# Designing a minibinder for a bacterial four helix bundle protein

The target, a bacterial four helix bundle protein: MNKEELKARTKKYALRVIKLVEALPKTTTGRTIGNQLIRSGTSIGANYRAALRARSKLEFIAKLGIVVEEADESAFWLEIIITTSEGQSEKVF

The starting minibinder: MEKEKEKEKEKEKIKELYNLIIELIEILKEFFEEFFKMASDDGNVKPFLKLYKLFLKRITFLSEDSKGSSTKEKIEKVLKALEEFIKEFN

The two are predicted to dock like this:
Amino acid sequence: MNKEELKARTKKYALRVIKLVEALPKTTTGRTIGNQLIRSGTSIGANYRAALRARSKLEFIAKLGIVVEEADESAFWLEIIITTSEGQSEKVF
Amino acid sequence: MEKEKEKEKEKEKIKELYNLIIELIEILKEFFEEFFKMASDDGNVKPFLKLYKLFLKRITFLSEDSKGSSTKEKIEKVLKALEEFIKEFN
Repeated sequence: MNKEELKARTKKYALRVIKLVEALPKTTTGRTIGNQLIRSGTSIGANYRAALRARSKLEFIAKLGIVVEEADESAFWLEIIITTSEGQSEKVF
Repeated sequence: MEKEKEKEKEKEKIKELYNLIIELIEILKEFFEEFFKMASDDGNVKPFLKLYKLFLKRITFLSEDSKGSSTKEKIEKVLKALEEFIKEFN
């Protein structure tokens, strides 16, 4: 996959995250977790674009490390939403 | 009918949540491939291996909780491909 395709793919992920969060219950829990998921989910593409502007190999590697950390955090928040939704008869989350 | 429609919408949200995780795995596979191409010249992949192992632990947890065999199979296939790719760098 080339760099332009990966940029578009990470942007599409971010937009899908935003749409999902807009569908979450408008509760304190929903807003709090949703905000964290949006921040981490949009940071993946933002940091990848910063990595592509790197002026050195070392800077590029450091920025990719951040991308991986944000992706892991995004996965964690998705996990929390899934676990709460599947484990309950109520739509708490 | 209305109750079933709401239940179906909730299932679609859960399905999208799992699909987003699969998309993250695939995106990370592309990042690791790009990183290891560059790192093969310098030989130091240890910092990325630590981040890779952390991500694998989270994805494995989600795979174990998955109720859908198709979703679980997709996650496991991507994880195995990433593991095989990483083995080439020690």

Every structure and every shift in binding described here is a computed prediction, not a measurement.

1. Problem: The template, meaning the best design so far, is at first the starting binder. Its L17 touches target L20, I81 and I82, E30 target M1 and L6, and F48 target L64 and V68, while R58 pairs with target D72. Does changing L to W at position 17, E to W at 30, F to Q at 48 and R to V at 58 weaken or strengthen binding? Solution: Predicted binding weakens, so the template stays. W17 reaches additional hydrophobic residues, but Q48 loses steady contact and V58 cannot form the salt bridge. These losses may outweigh the added packing.

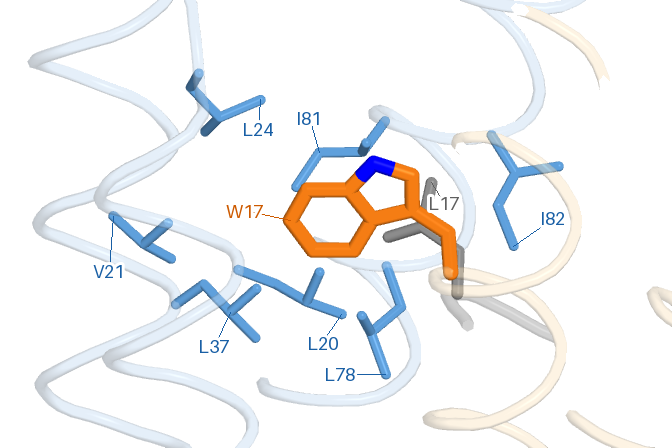
L to W at position 17, with the old side chain gray, the new one orange and target residues, including L20, I81 and I82, blue. Throughout, dashed lines are the polar contacts of just the one model drawn; the text counts only contacts that most of the models share.

2. Problem: Binder Y18 hydrogen-bonds to target E86, F31 nestles among target L6, T10, I44, Y48, L64 and V67, L54 grazes target D72, and L62 meets target E79. How does a design with Y to M at position 18, F to N at 31, L to A at 54 and L to N at 62 stack up against the template? Solution: It is predicted far behind, with no reliable bound arrangement, and is dropped. Polar asparagine in a largely hydrophobic pocket is a plausible cause, though not an isolated one.

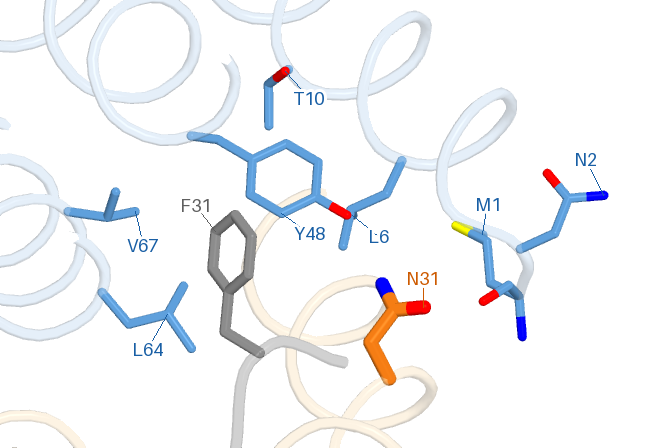
F to N at position 31, overlaid on the template's pose near target Y48, L64 and V67.

3. Problem: Binder E10 brushes target K91, and binder L20 lies against target Y13, R16, L20 and L78. Are E to Y at position 10 and L to I at 20 likely to make the binder stickier? Solution: No, predicted binding is about unchanged, and the template stays. Y10 hydrogen-bonds to the backbone of target S85. I20 keeps leucine's partners, suggesting that a similar hydrophobic side chain serves equally well.

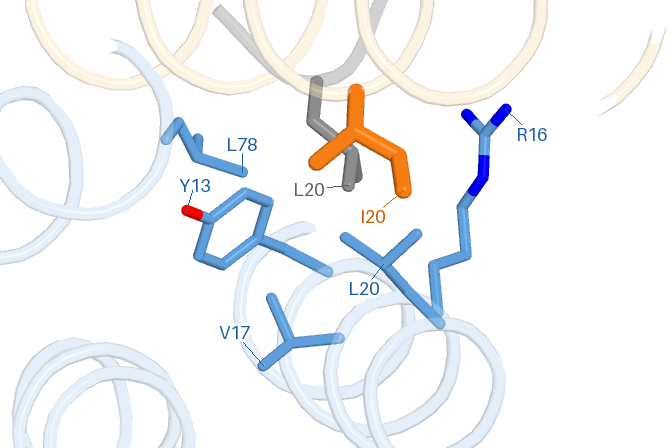
L to I at position 20, beside target Y13, R16, L20 and L78.

4. Problem: Binder I27 rests on target R9, T10 and Y13, and L51 on target G65; L54 grazes target D72, and loop residue N44 has no steady partner. Does changing I to A at position 27, N to E at 44, and L to K at both 51 and 54 weaken or strengthen binding? Solution: Modelled binding weakens greatly, no dependable complex emerges, and the changes are discarded. Alanine may leave a gap, and lysine at 51 may bury a charge.

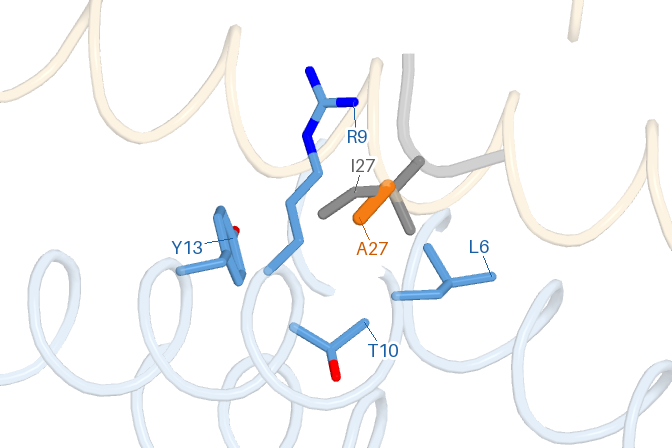
I to A at position 27, overlaid on the template's pose near target R9, T10 and Y13.

5. Problem: Binder L20 and I27 both touch target Y13, E23 pairs with target R9, and F35 covers target I61 and L64. How does a design with L to T at position 20, E to F at 23, I to Y at 27 and F to L at 35 compare with the template? Solution: It falls far behind in the prediction, cannot be placed reliably, and is dropped. Phenylalanine cannot keep the salt bridge, and two new rings a helical turn apart may crowd the interface.

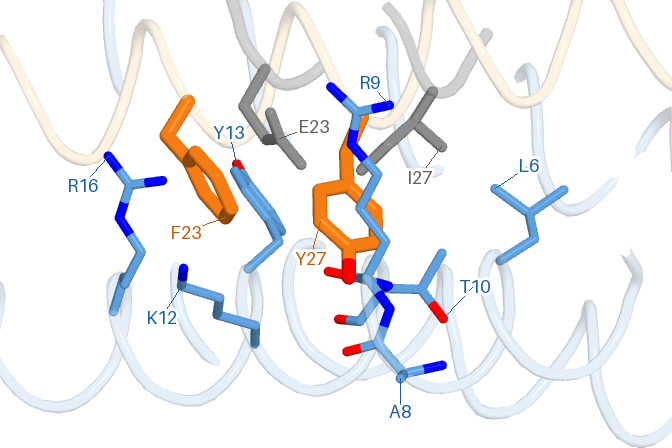
I to Y at position 27 and E to F at 23, overlaid on the template's pose near target R9 and Y13.

6. Problem: Binder E10 skims target K91, while I27 touches target R9, T10 and Y13. Are E to Q at position 10 and I to V at 27 likely to make the binder stickier? Solution: No, similar binding is expected, and neither is kept. V27 retains only target R9, while Q10 hydrogen-bonds to the backbone of target S85. New packing against target F93 may help offset the smaller side chain.

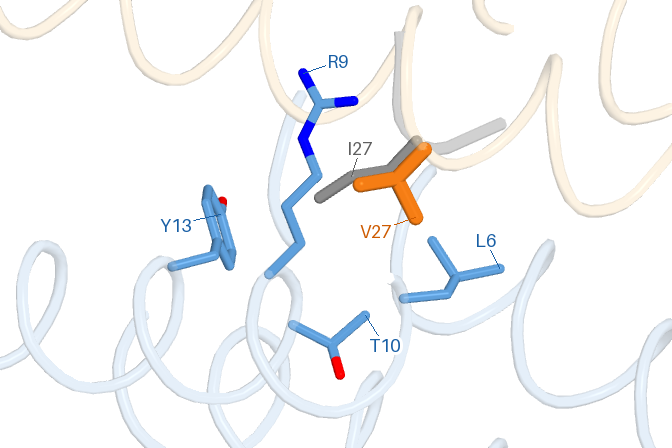
I to V at position 27, beside target R9, T10 and Y13.

7. Problem: Binder E16 pairs with target R16, L20 sits by target Y13 and L78, E34 lightly touches the area around target Y48, and L54 grazes target D72. Does changing E to R at position 16, L to F at 20, E to S at 34 and L to K at 54 weaken or strengthen binding? Solution: Neither; predicted binding is steady, and the template stays. F20 adds target V17 and a backbone hydrogen bond to target Y13, perhaps compensating for the other three positions, which lose steady contact.

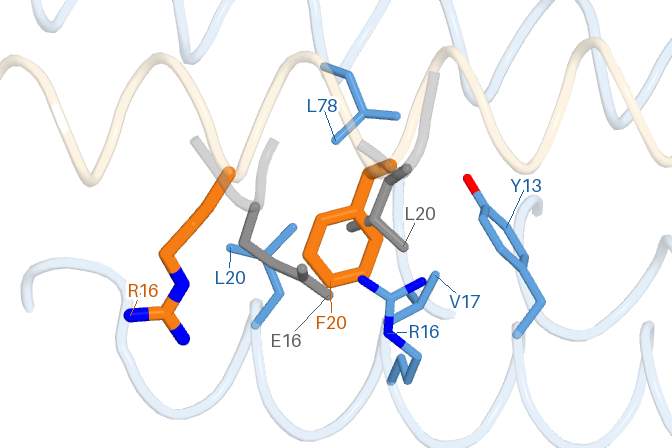
L to F at position 20 and E to R at 16, near target Y13, R16 and V17.

8. Problem: On the binder's second helix, L51 touches target G65 and L62 target E79. How does a design with L to I at position 51 and L to H at 62 stack up? Solution: It is computed to be roughly level with the template, which stays. I51 moves to target V68, and H62 hydrogen-bonds to target E79, a bond that may gain little in competition with water.

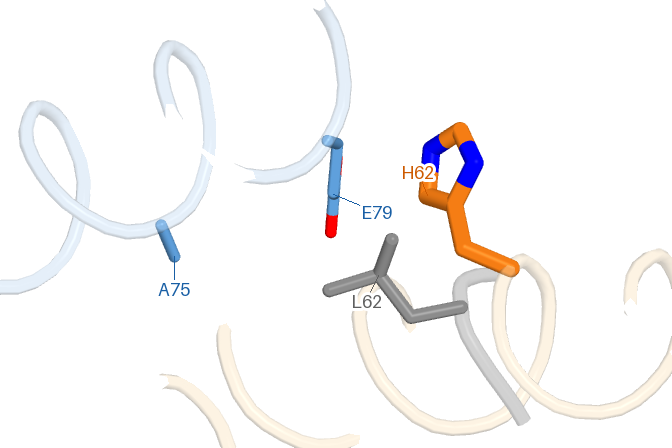
L to H at position 62, beside target A75 and E79.

9. Problem: Binder L17 meets target L20, I81 and I82, F48 target L64 and V68, and F61 target E79; A39 has no steady partner. Are L to K at position 17, A to L at 39, F to M at 48 and F to L at 61 likely to make the binder stickier? Solution: No, it is predicted to be less sticky and is set aside. K17 hydrogen-bonds to target S85 but loses I82, and M48 loses target V68. Thinner hydrophobic packing may be responsible.

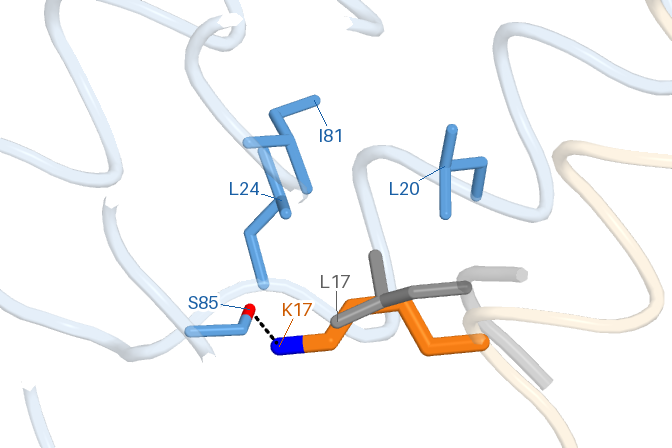
L to K at position 17, with the template overlaid on the new pose near target L20, I81 and S85.

10. Problem: Binder L17 lies by target I81 and I82, L24 among target Y13, A71, S74 and A75, and F35 on target I61 and L64; F32 lacks steady contact. Does changing L to Q at position 17, L to R at 24, F to S at 32 and F to T at 35 weaken or strengthen binding? Solution: Predicted binding weakens sharply, with no convincing placement, so the template stays. Making four hydrophobic positions polar probably erodes the binding face and may destabilize the binder itself.

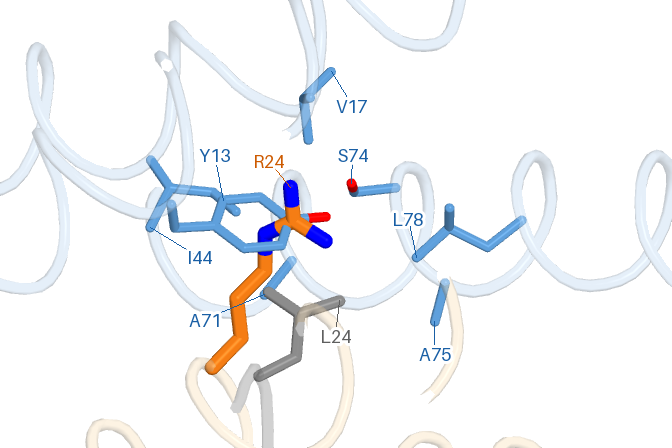
L to R at position 24, overlaid on the template's pose near target Y13, A71, S74 and A75.

11. Problem: Binder N19 brushes target R16, L24 sits by target Y13 and A71, D42 pairs with target K57, and L51 touches target G65. How does a design with N to D at position 19, L to E at 24, D to N at 42 and L to I at 51 compare with the template? Solution: It is modelled as roughly level and is not kept. The binder shifts, with E24 forming a hydrogen bond to target Y13 and a salt bridge to target R16. Finding polar partners may be what makes that charge tolerable.

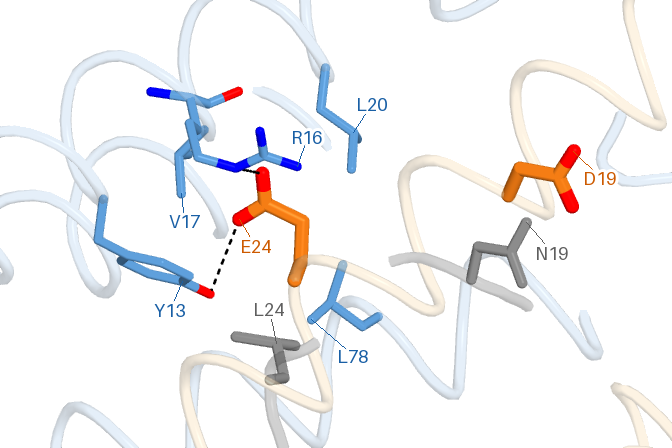
L to E at position 24 and N to D at 19, with the template overlaid on the new pose near target Y13 and R16.

12. Problem: Binder E10 skims target K91, and F31 occupies the pocket around target Y48, L64 and V67. Are E to L at position 10 and F to T at 31 likely to make the binder stickier? Solution: No, it is predicted to be far less sticky, lacks a trustworthy bound structure, and is dropped. Position 10 tolerates other changes, so the small, polar threonine is the likelier cause.

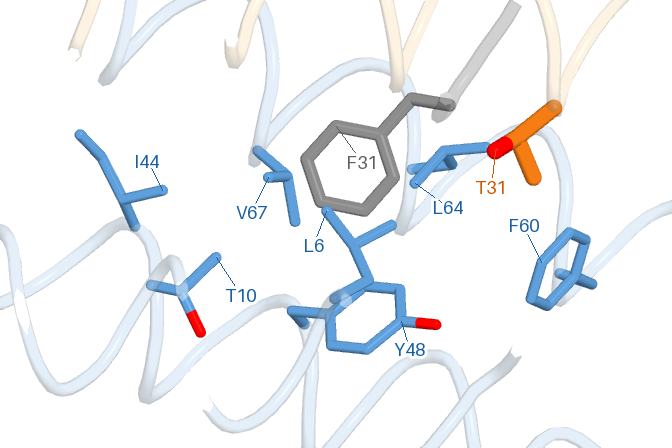
F to T at position 31, near target Y48, L64 and V67.

13. Problem: Binder N19 brushes target R16, and F31 contacts target L6, T10, I44, Y48, L64 and V67. Does changing N to S at position 19 and F to V at 31 weaken or strengthen binding? Solution: Predicted binding strengthens, and this design becomes the template. S19 hydrogen-bonds to target R16, while V31 keeps only target L64 and V67. Valine is shaped like threonine but has no hydroxyl, suggesting that nonpolar character matters more here than size. Neither change can take sole credit.

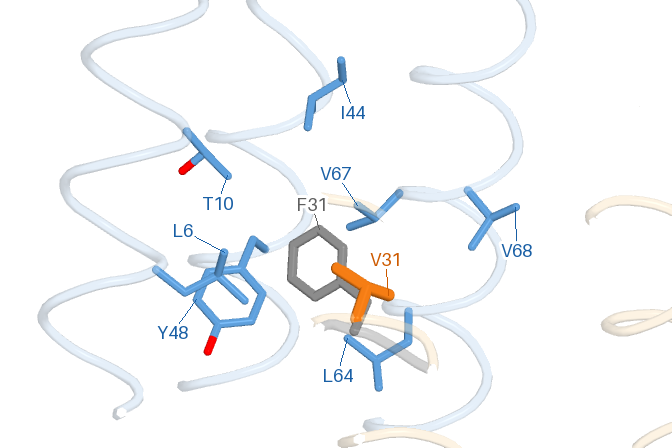
F to V at position 31, near target Y48, L64 and V67.

14. Problem: In this template, E8 has no steady partner, E34 hydrogen-bonds to target Y48, M38 touches target K57 and F60, and R58 pairs with target D72 and E79. How does a design with E to G at position 8, E to M at 34, M to L at 38 and R to Y at 58 stack up? Solution: It is predicted roughly level, so the template stays. M34 adds target L6 and L64, L38 adds target I61, and Y58 hydrogen-bonds to target D72. These gains may balance the lost salt bridges.

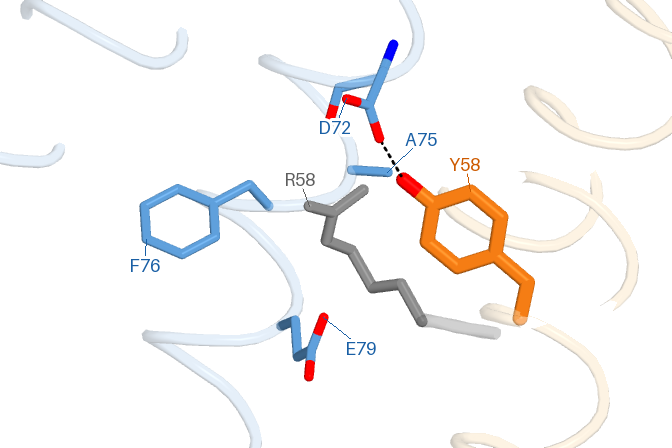
R to Y at position 58, beside target D72, A75 and E79.

15. Problem: Binder I27 rests on target R9, T10 and Y13, and R58 bridges target D72 and E79. Are I to D at position 27 and R to V at 58 likely to make the binder stickier? Solution: No, much weaker binding is expected, and both are discarded. The binder shifts, with D27 pairing with target R16 and V58 touching target E79 and I82. The new salt bridge apparently cannot replace the original packing and charge pairs.

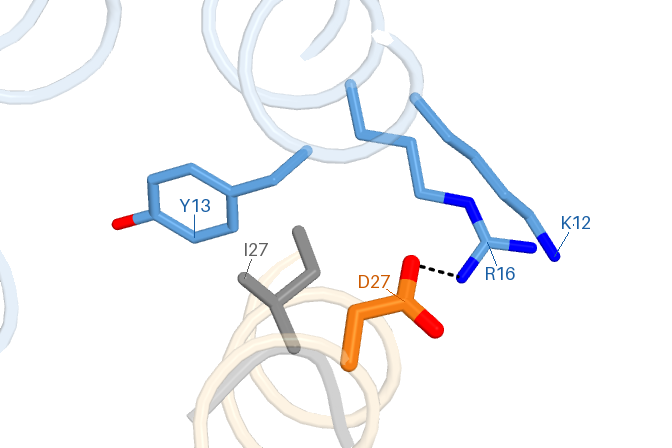
I to D at position 27, with the template overlaid on the new pose near target K12, Y13 and R16.

16. Problem: Binder K13 grazes target L20 and A23, I21 touches target L78, E34 hydrogen-bonds to target Y48, and A39 skims target K57 and I61. Does changing K to L at position 13, I to L at 21, E to Q at 34 and A to I at 39 weaken or strengthen binding? Solution: Neither; computed binding holds steady, and the template stays. Q34 preserves the hydrogen bond, L13 meets target L20 and L24, and L21 adds target A75 and I82. The contacts do not explain why this brings no gain.

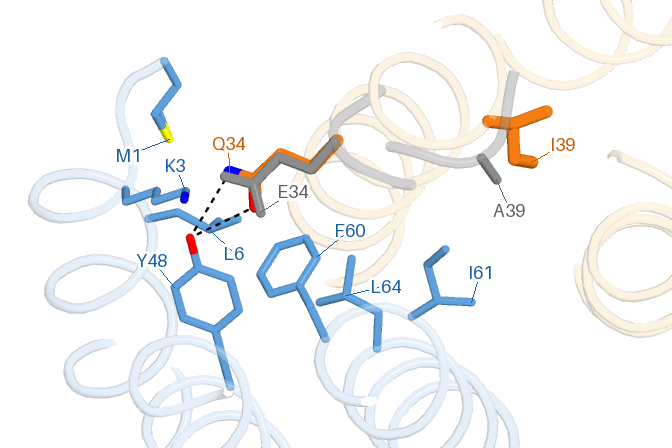
E to Q at position 34 and A to I at 39, near target Y48, F60 and I61.

17. Problem: Binder E23 pairs with target R9 and R58 with target D72 and E79; L24 sits by target Y13 and A71, and V31 on target L64 and V67. How does a design with E to Q at position 23, L to V at 24, V to K at 31 and R to K at 58 compare with the template? Solution: It is predicted far behind, its placement is uncertain, and it is dropped. Lysine facing a hydrophobic patch is a likely contributor, consistent with the other polar replacements at 31.

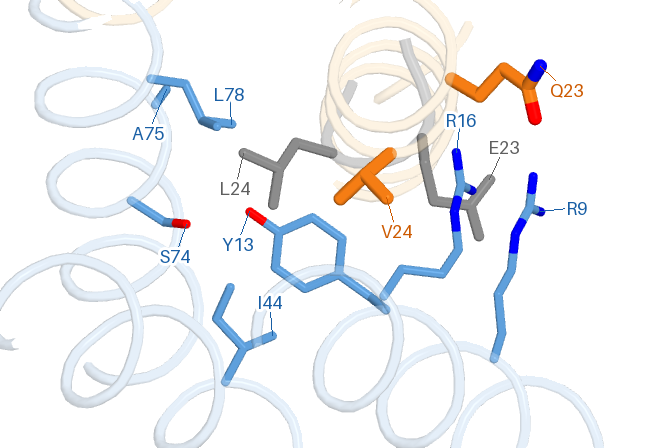
L to V at position 24 and E to Q at 23, overlaid on the template's pose near target R9, Y13 and S74.

18. Problem: Binder S19 hydrogen-bonds to target R16, L28 touches target V68 and A71, F35 target I61 and L64, and L51 target V68, E69 and D72. Are S to D at position 19, L to E at 28, F to I at 35 and L to Q at 51 likely to make the binder stickier? Solution: Yes, it is predicted to be far stickier, and all four are kept. D19 only grazes target R16, E28 retains target A71, I35 retains target L64, and Q51 loses steady contact. These reduced contacts do not explain the gain, though the helix may seat better, since V31 now reaches target V68 and E34 pairs with target K3.

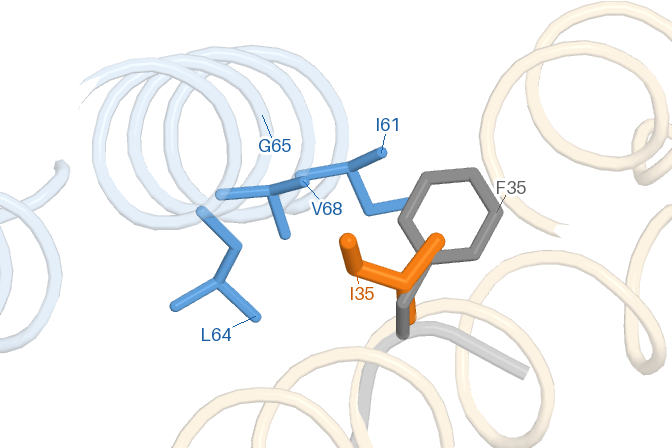
F to I at position 35, near target I61, L64 and V68.

Design 18, which also carries V31 from design 13, is the best overall and is predicted to bind far better than the start: MEKEKEKEKEKEKIKELYDLIIELIEIEKEVFEEIFKMASDDGNVKPFLKQYKLFLKRITFLSEDSKGSSTKEKIEKVLKALEEFIKEFN

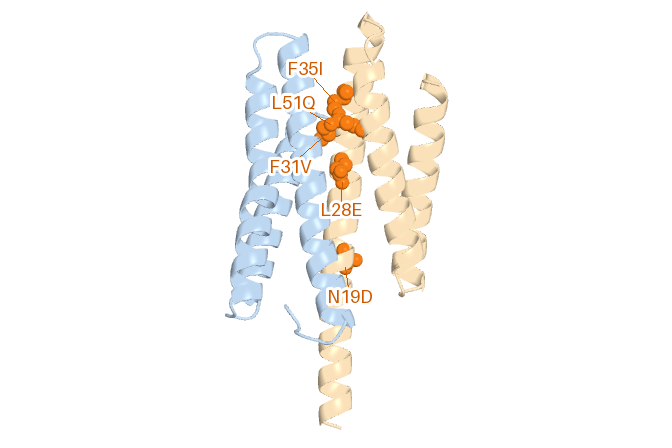
The final complex, with the target pale blue, the binder pale orange and side chains that differ from the start as orange spheres.

The predictions favor a hydrophobic stripe along the binder's first helix: leucine at 17 against target I81 and I82, leucine, isoleucine or phenylalanine at 20, aliphatic residues at 21, 24 and 27 along target L78, Y13 and R9, and compact V31 and I35 against target L64. Around this stripe they favor complementary charges, with binder E23, E34 and D42 facing target R9, K3 and K57, respectively, and R58 on the second helix facing target D72.

They disfavor designs with polar residues at 31, alanine, aspartate or tyrosine at 27, valine at 58, or the tested replacements of L17 and F48, although each of these comes with other changes. Polarity is not excluded everywhere: the best predicted design has E28 and Q51, while keeping 17, 27 and 31 nonpolar.